# Shaping a Minibinder for an MmcQ/YjbR Family Protein

The target is an MmcQ/YjbR family DNA-binding protein from Micrococcales.

Target sequence: MNGHEVQEFGIRLANLLPAVTQTNPFGPETEVFRVADRVFMLTSEIGMGEVVSLKCEPEYGLALRQEHESIIPGYHLNKRHWISIAGGASITEELLRDLVINSYELVIEKLPKKQRPLRAVIDETYATLPAEFGTPGFL

Its binding site spans strands and loops, mixing positively charged side chains with aromatic and aliphatic ones. Facing it is a 90-residue helical minibinder.

Starting binder sequence: GLSPEEKKAALRALIREFREKLKVLFDKSGIPPEMPDKIQQLLDNPDDDQDDIYLTVMFSFYYVIAESKNPDLYAEALRLQQEFDRRQNQ

Predicted complex (target, then binder):
Amino acid sequence: MNGHEVQEFGIRLANLLPAVTQTNPFGPETEVFRVADRVFMLTSEIGMGEVVSLKCEPEYGLALRQEHESIIPGYHLNKRHWISIAGGASITEELLRDLVINSYELVIEKLPKKQRPLRAVIDETYATLPAEFGTPGFL
Amino acid sequence: GLSPEEKKAALRALIREFREKLKVLFDKSGIPPEMPDKIQQLLDNPDDDQDDIYLTVMFSFYYVIAESKNPDLYAEALRLQQEFDRRQNQ
């Protein structure tokens, strides 16, 4: 996927997920995506081009950065817990889908129970995603 | 290593230190202190999103870097941004 495709796919998927909001508090070049007021995704333009930044388990994020030239430590984010994904030949829609959903789930896990979207609603969303997003592979 | 509570307290102390430096930079640059004030509002919430606070600090320095026409303020903002990023990743 190229950088534009990575951002378009990420934005479209994130906006289908329960309780997601999109704002641009830092100007028009950066979009911030939150679930129940907690950041789980950004879109930015950096020196490498258009990127999507996502929360990730530290060991998994390290492995991803070793396997993919276009995955780097999170831009303007904690480098241990965040990755930034630019366009690259190894970046597939399946990988990006799984990473967006992984970040969303990590953030939900840390929410107070009263603030979490209902699991039944989340599971229905995953089961009814448009065909272009497929079925999440790690859930 | 530090406990999760100790790491949170250390990060919050670091953010308070750098917020004061940001207030000085915004004042010297003639920029209204909306972003430094936002950082304080986030710090006042004990159930704050640490990623939101971190983003706000990093983009506050970037805003000075992008908007300052004074090379000394530009250089100082860049230096402080790099120092903040280095210290919080330890």

The binder's helix 3 lies against target F26, V39, L42, H76 and L77, with salt bridges to target R34 and K55. The preceding loop meets target R38, and helix 4 reaches target K79.

Nothing here has been made or measured; all structures and binding outcomes are computed. Each design mutates the incumbent, meaning the best binder so far.

## Helix 3 and the loop before it

Q: Does D52K give the binder better affinity than the starting design has?

A: No, predicted affinity is far poorer. In helix 3, binder D52 forms a salt bridge with target R34 and rests against target V39. With lysine, the complex cannot be modelled reliably, plausibly because the attraction to arginine becomes repulsion.

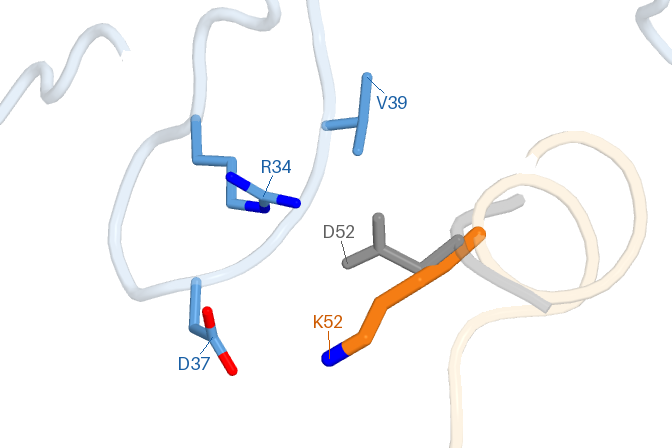
D52K is shown with target R34, D37 and V39, with the old side chain gray, the new one orange and target residues blue. Here and below, any dashes link polar atoms that lie close in one sampled model; the text goes by what most predictions agree on, which may be fewer bonds.

Q: Does D48S+D52E undermine what the incumbent does well?

A: No, it builds on it with a large predicted gain and becomes the incumbent. Binder loop position 48 still only grazes target R38, while E52 keeps the contacts with target R34 and V39. The longer glutamate may reach the arginine more comfortably, but neither mutation can be credited alone.

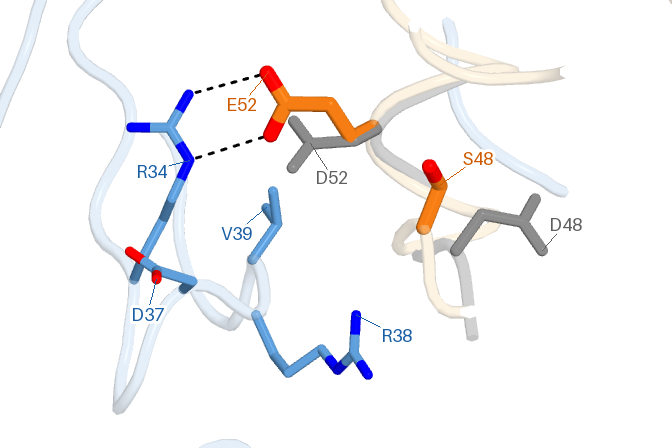
D48S+D52E is shown with target R34, R38 and V39.

Q: Is the D49L+Y54R design a poorer binder than the incumbent?

A: Yes, it is predicted to be far poorer. Binder loop residue D49 lies against target R38 and hydrogen-bonds to the target's V39 backbone, while Y54 in helix 3 covers target H76, L77 and N78. No dependable binding arrangement remains. Leucine cannot make that hydrogen bond, and arginine adds positive charge near a basic site, so either could be responsible.

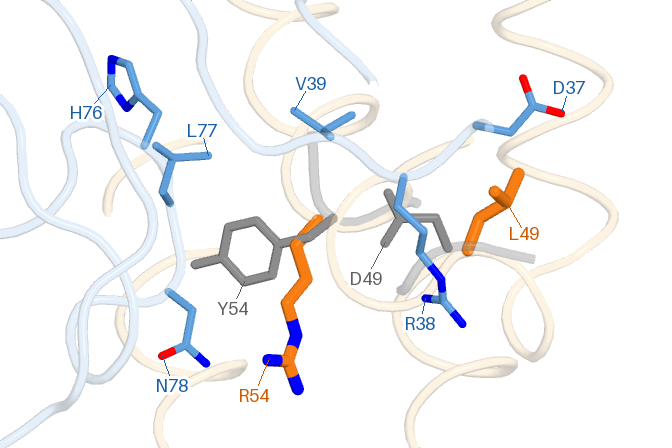
D49L+Y54R is shown with target R38, V39, H76, L77 and N78.

## The loop and helices 3 and 4

Q: Is D51L+Q88D an upgrade over the incumbent?

A: No, it is a steep predicted downgrade, leaving the binder's placement uncertain. Binder D51 in helix 3 forms a salt bridge with target K55, and both packs against and hydrogen-bonds to target W82. Binder Q88 in helix 4 merely brushes target N78. Losing the aspartate's polar bonds seems the likelier cause, though it is not isolated.

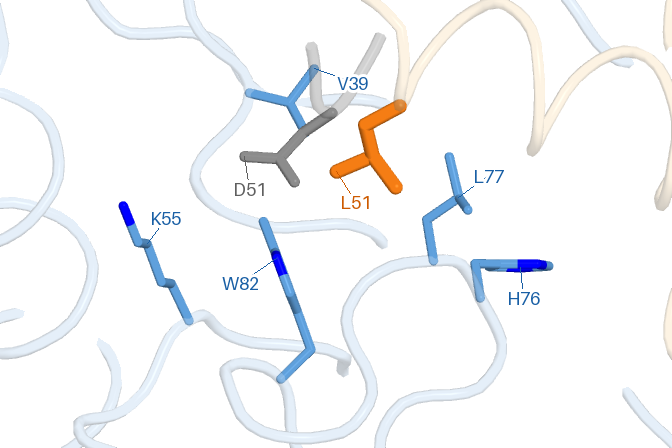
D51L is shown with target K55 and W82.

Q: Suppose we try D49E+F59M. Is it worth it?

A: Probably not; binding is predicted to fall sharply. Binder E49 stays against target R38 but loses the bond to the target's V39 backbone. In helix 3, methionine retains phenylalanine's contacts with target F26 and H76 but loses target T30. An overlong acid and a missing ring may both contribute.

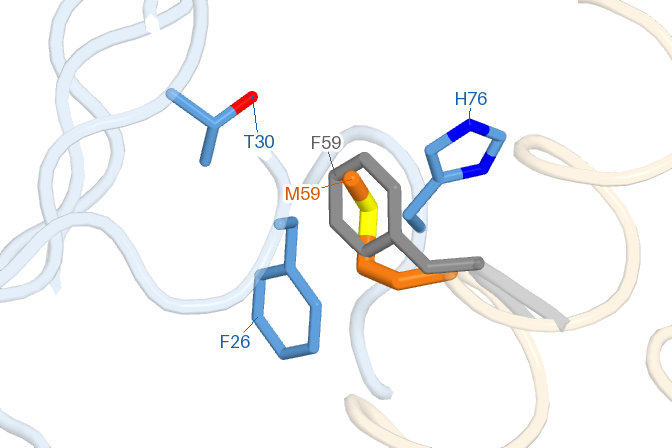
F59M is shown with target F26, T30 and H76.

Q: Does Q88I give better affinity than the incumbent has?

A: No, predicted affinity is about equal, so the incumbent stays. Isoleucine gives up glutamine's faint contact with target N78, while binder Y54 gains a hydrogen bond to the target's L77 backbone. Little seems to depend on this glutamine.

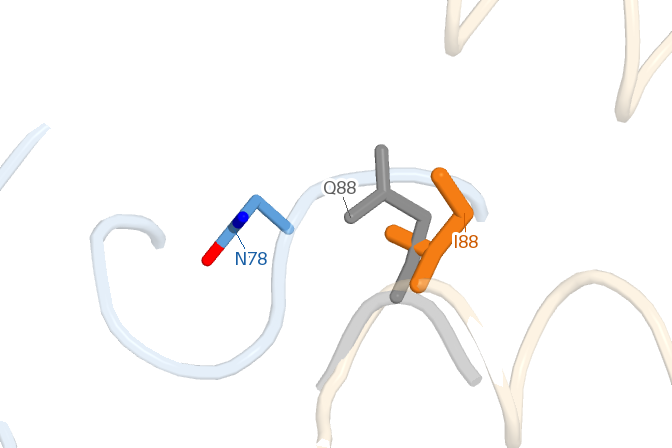
Q88I is shown with target N78.

Q: Does D49E+Q81V undermine the incumbent's hold on the target?

A: Yes, severely, according to the prediction, and no trustworthy complex emerges. Binder Q81 in helix 4 only skims target H76, whereas D49 engages target R38 and V39. Suspicion again falls on lengthening the aspartate, although valine, a weak helix former, may share the blame.

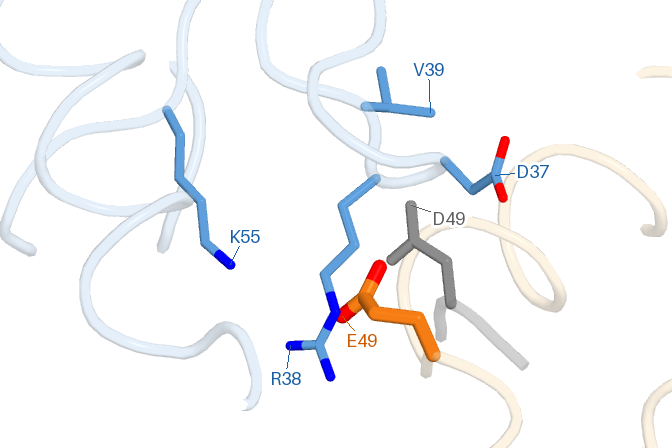
D49E is shown with target R38, V39 and K55.

Q: Is the Y62D design a poorer binder than the incumbent?

A: No, it is predicted to bind better, and it becomes the incumbent. Binder Y62 in helix 3 leans on target H76. Aspartate preserves that contact and adds a hydrogen bond to the histidine. A carboxylate is a good acceptor for an imidazole NH, which probably explains the gain.

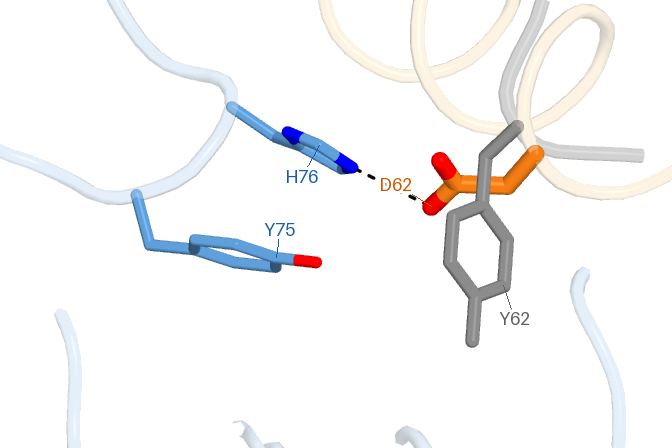
Y62D is shown with target Y75 and H76.

Q: Is D49I an upgrade for binding?

A: No, it is a large predicted downgrade. Isoleucine still touches target R38, but its side chain cannot hydrogen-bond to the target's V39 backbone. Binder D47 also loses its backbone hydrogen bond to target R38. This single mutation suggests that D49 helps position the surrounding loop.

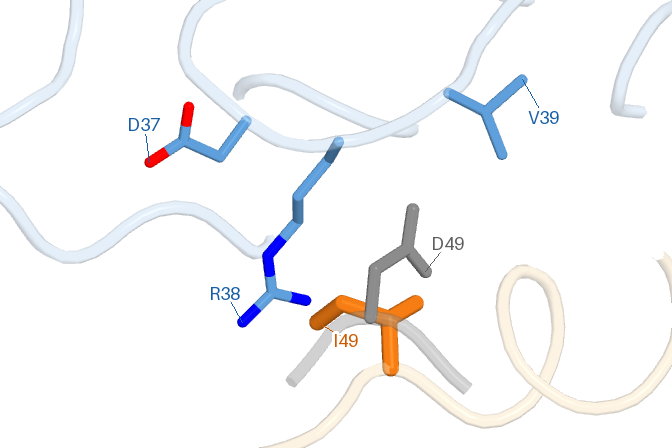
D49I is shown with target D37, R38 and V39.

## Around target F26 and H76

Q: What about Y54I+F59Y? Is that worth making?

A: Probably, yes. A gain in binding is predicted, and both mutations carry forward. Binder I54 only grazes target H76 and L77, where tyrosine packed more fully, while Y59 keeps a ring against target F26, T30 and H76. Binder Q88 now hydrogen-bonds to the target's L77 backbone and, through its own backbone, to target N78. The smaller residue at 54 may let helix 4 settle closer, but the gain belongs to the pair.

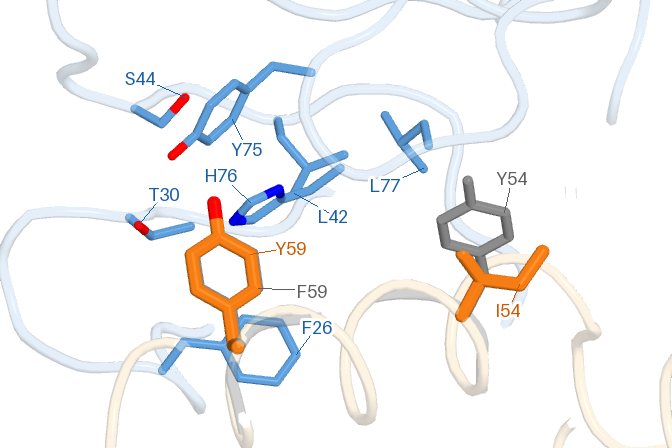
Y54I+F59Y is shown with target F26, T30, H76 and L77.

Q: Does L55R improve on the incumbent's affinity?

A: No, computed affinity is much poorer. Binder L55 in helix 3 nestles among target F26, L42, H76 and L77. Arginine touches the same residues, so the likely cost is burying a charge in largely nonpolar surroundings.

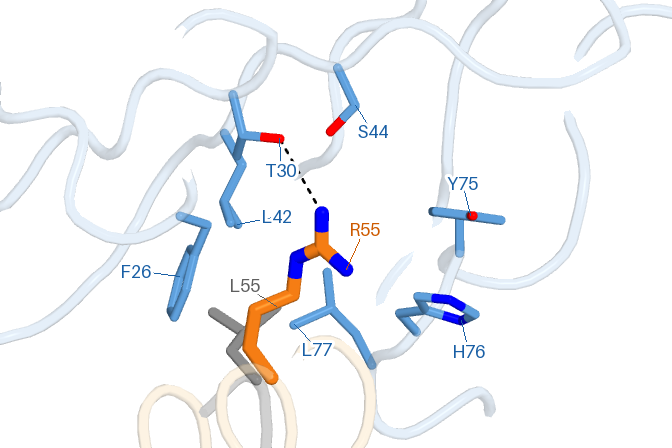
L55R is shown with target F26, L42, H76 and L77.

Q: Does D47E+D62Y undermine what the incumbent achieves?

A: Yes, predicted binding suffers greatly. Binder loop position 47 keeps its backbone hydrogen bond to target R38, but Y62 loses the bond to target H76 and hardly reaches it. This agrees with the earlier preference for D62, though D47E may add to the loss.

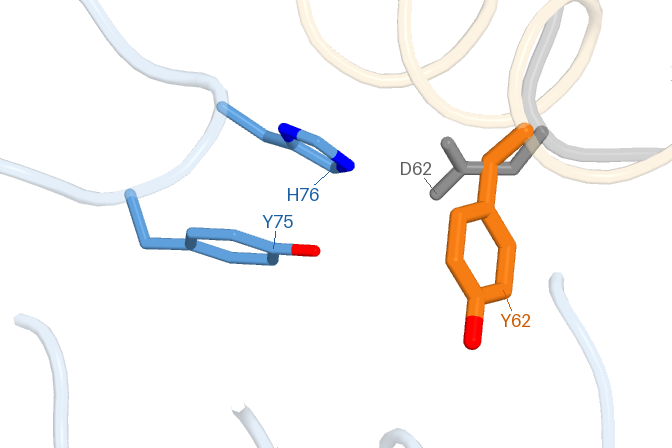
D62Y is shown with target Y75 and H76.

Q: Is the L55Q+Y59F design a poorer binder?

A: Yes, by a wide predicted margin. Binder Q55 loses target H76 and sets a polar amide against target F26, L42 and L77. Binder F59 retains tyrosine's packing partners. Polarity at 55 is the more obvious liability, but removing the hydroxyl may also matter.

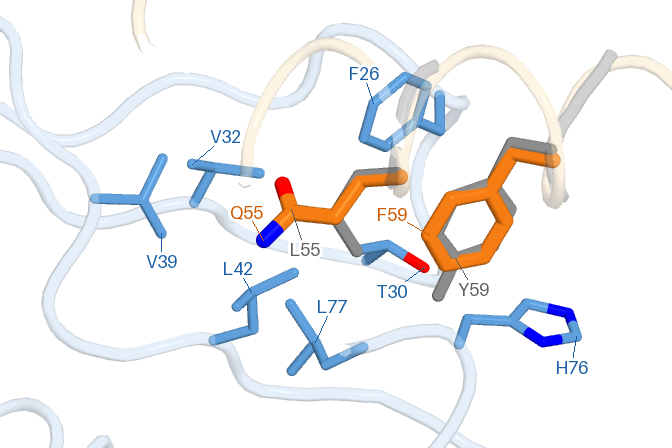
L55Q+Y59F is shown with target F26, T30, L42, H76 and L77.

## Across the interface and behind it

Q: Is F18H an upgrade over the incumbent?

A: No, it is a predicted downgrade. Neither side chain at this helix 1 position makes lasting contact with the target, yet binder L55 loses target H76 and binder M35 gains contact with target F26. Histidine may disturb the binder's own packing and shift the interface indirectly.

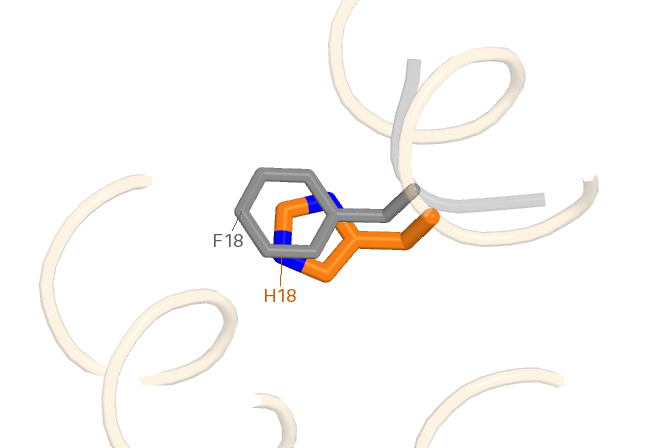
F18H is shown with no target residue close enough to draw.

Q: Would D49N+I54V be worth making?

A: Probably not; binding is expected to fall. Binder N49 preserves the contact with target R38 and the bond to the target's V39 backbone, but lacks aspartate's charge. Binder V54 still brushes target H76 but no longer reaches target L77. Either the lost charge or the smaller side chain could account for the decline.

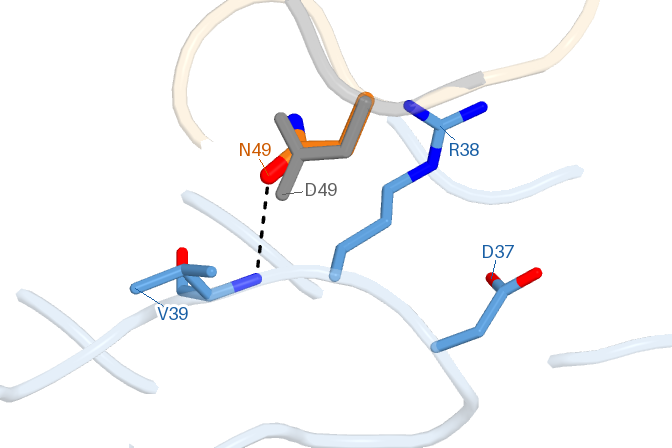
D49N is shown with target D37, R38 and V39.

Q: Does A9R+D72E give the binder better affinity?

A: No, modelled affinity is about equal, and the incumbent remains. Binder positions 9 in helix 1 and 72 in helix 4 have no sustained target contact before or after, which fits the outcome.

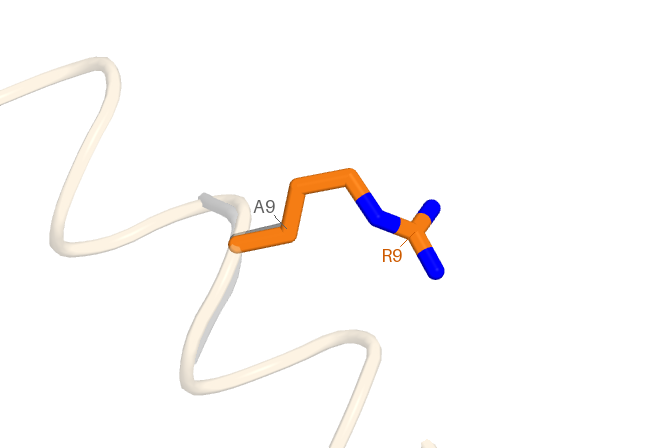
A9R is shown with no target residue close enough to draw.

Q: Does D51F+L55M undermine the incumbent's interface?

A: Yes, the predicted loss is large, and the binder cannot be placed with confidence. Phenylalanine cannot replace binder D51's polar bonds to target K55 and W82, and methionine may fit between target F26, L42 and L77 less well than leucine. Their effects cannot be separated.

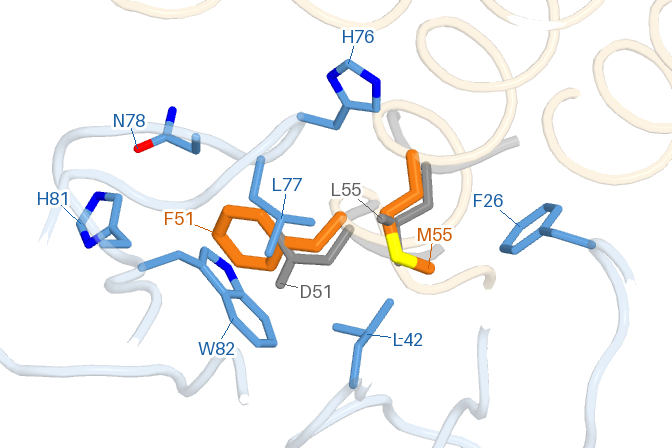
D51F+L55M is shown with target F26, L42, L77 and W82.

Q: Is the Q88M design a poorer binder than the incumbent?

A: No, it is predicted to be about equivalent, so Q88 stays. Methionine trades the hydrogen bonds with target L77 and N78 for packing against that leucine, and the exchange seems roughly even.

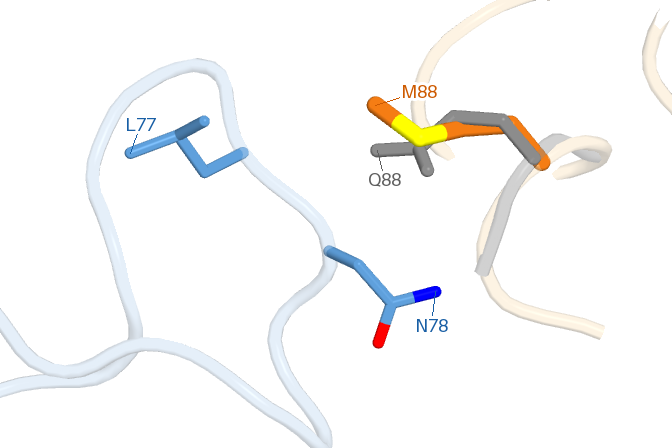
Q88M is shown with target L77 and N78.

## The whole interface

The best design carries D48S+D52E+Y54I+F59Y+Y62D. It is predicted to bind far better than the start, with a confidently modelled interface.

Final binder sequence: GLSPEEKKAALRALIREFREKLKVLFDKSGIPPEMPDKIQQLLDNPDSDQDEIILTVMYSFDYVIAESKNPDLYAEALRLQQEFDRRQNQ

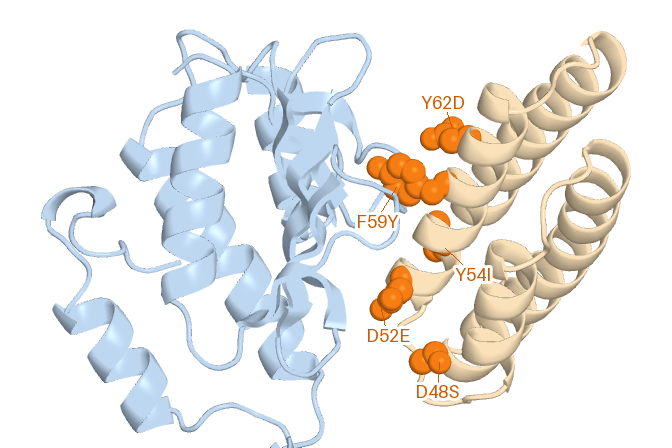
The final complex shows the target in pale blue and the binder in pale orange, with side chains that differ from the start as orange spheres.

The predictions favor acidic binder residues facing the target's basic ones: D49 at R38, D51 at K55 and E52 at R34. At binder position 49, a short acid that also bonds to the target's V39 backbone seems best, and binder D62 supplies a hydrogen-bond partner for target H76.

Between these polar anchors, they favor nonpolar binder L55 against target F26, L42, H76 and L77, and an aromatic ring at binder position 59, best as tyrosine paired with I54. Binder T56 and M58 add packing, and binder D85 and N89 hold target K79, though none of these is varied. Binder position 88 tolerates nonpolar replacements.

The predictions argue against a positive charge at binder position 52, charged or polar residues at 55, hydrophobic replacements at 49 or 51, and a longer acid at 49. They also favor keeping binder F18, even though it makes no steady contact with the target.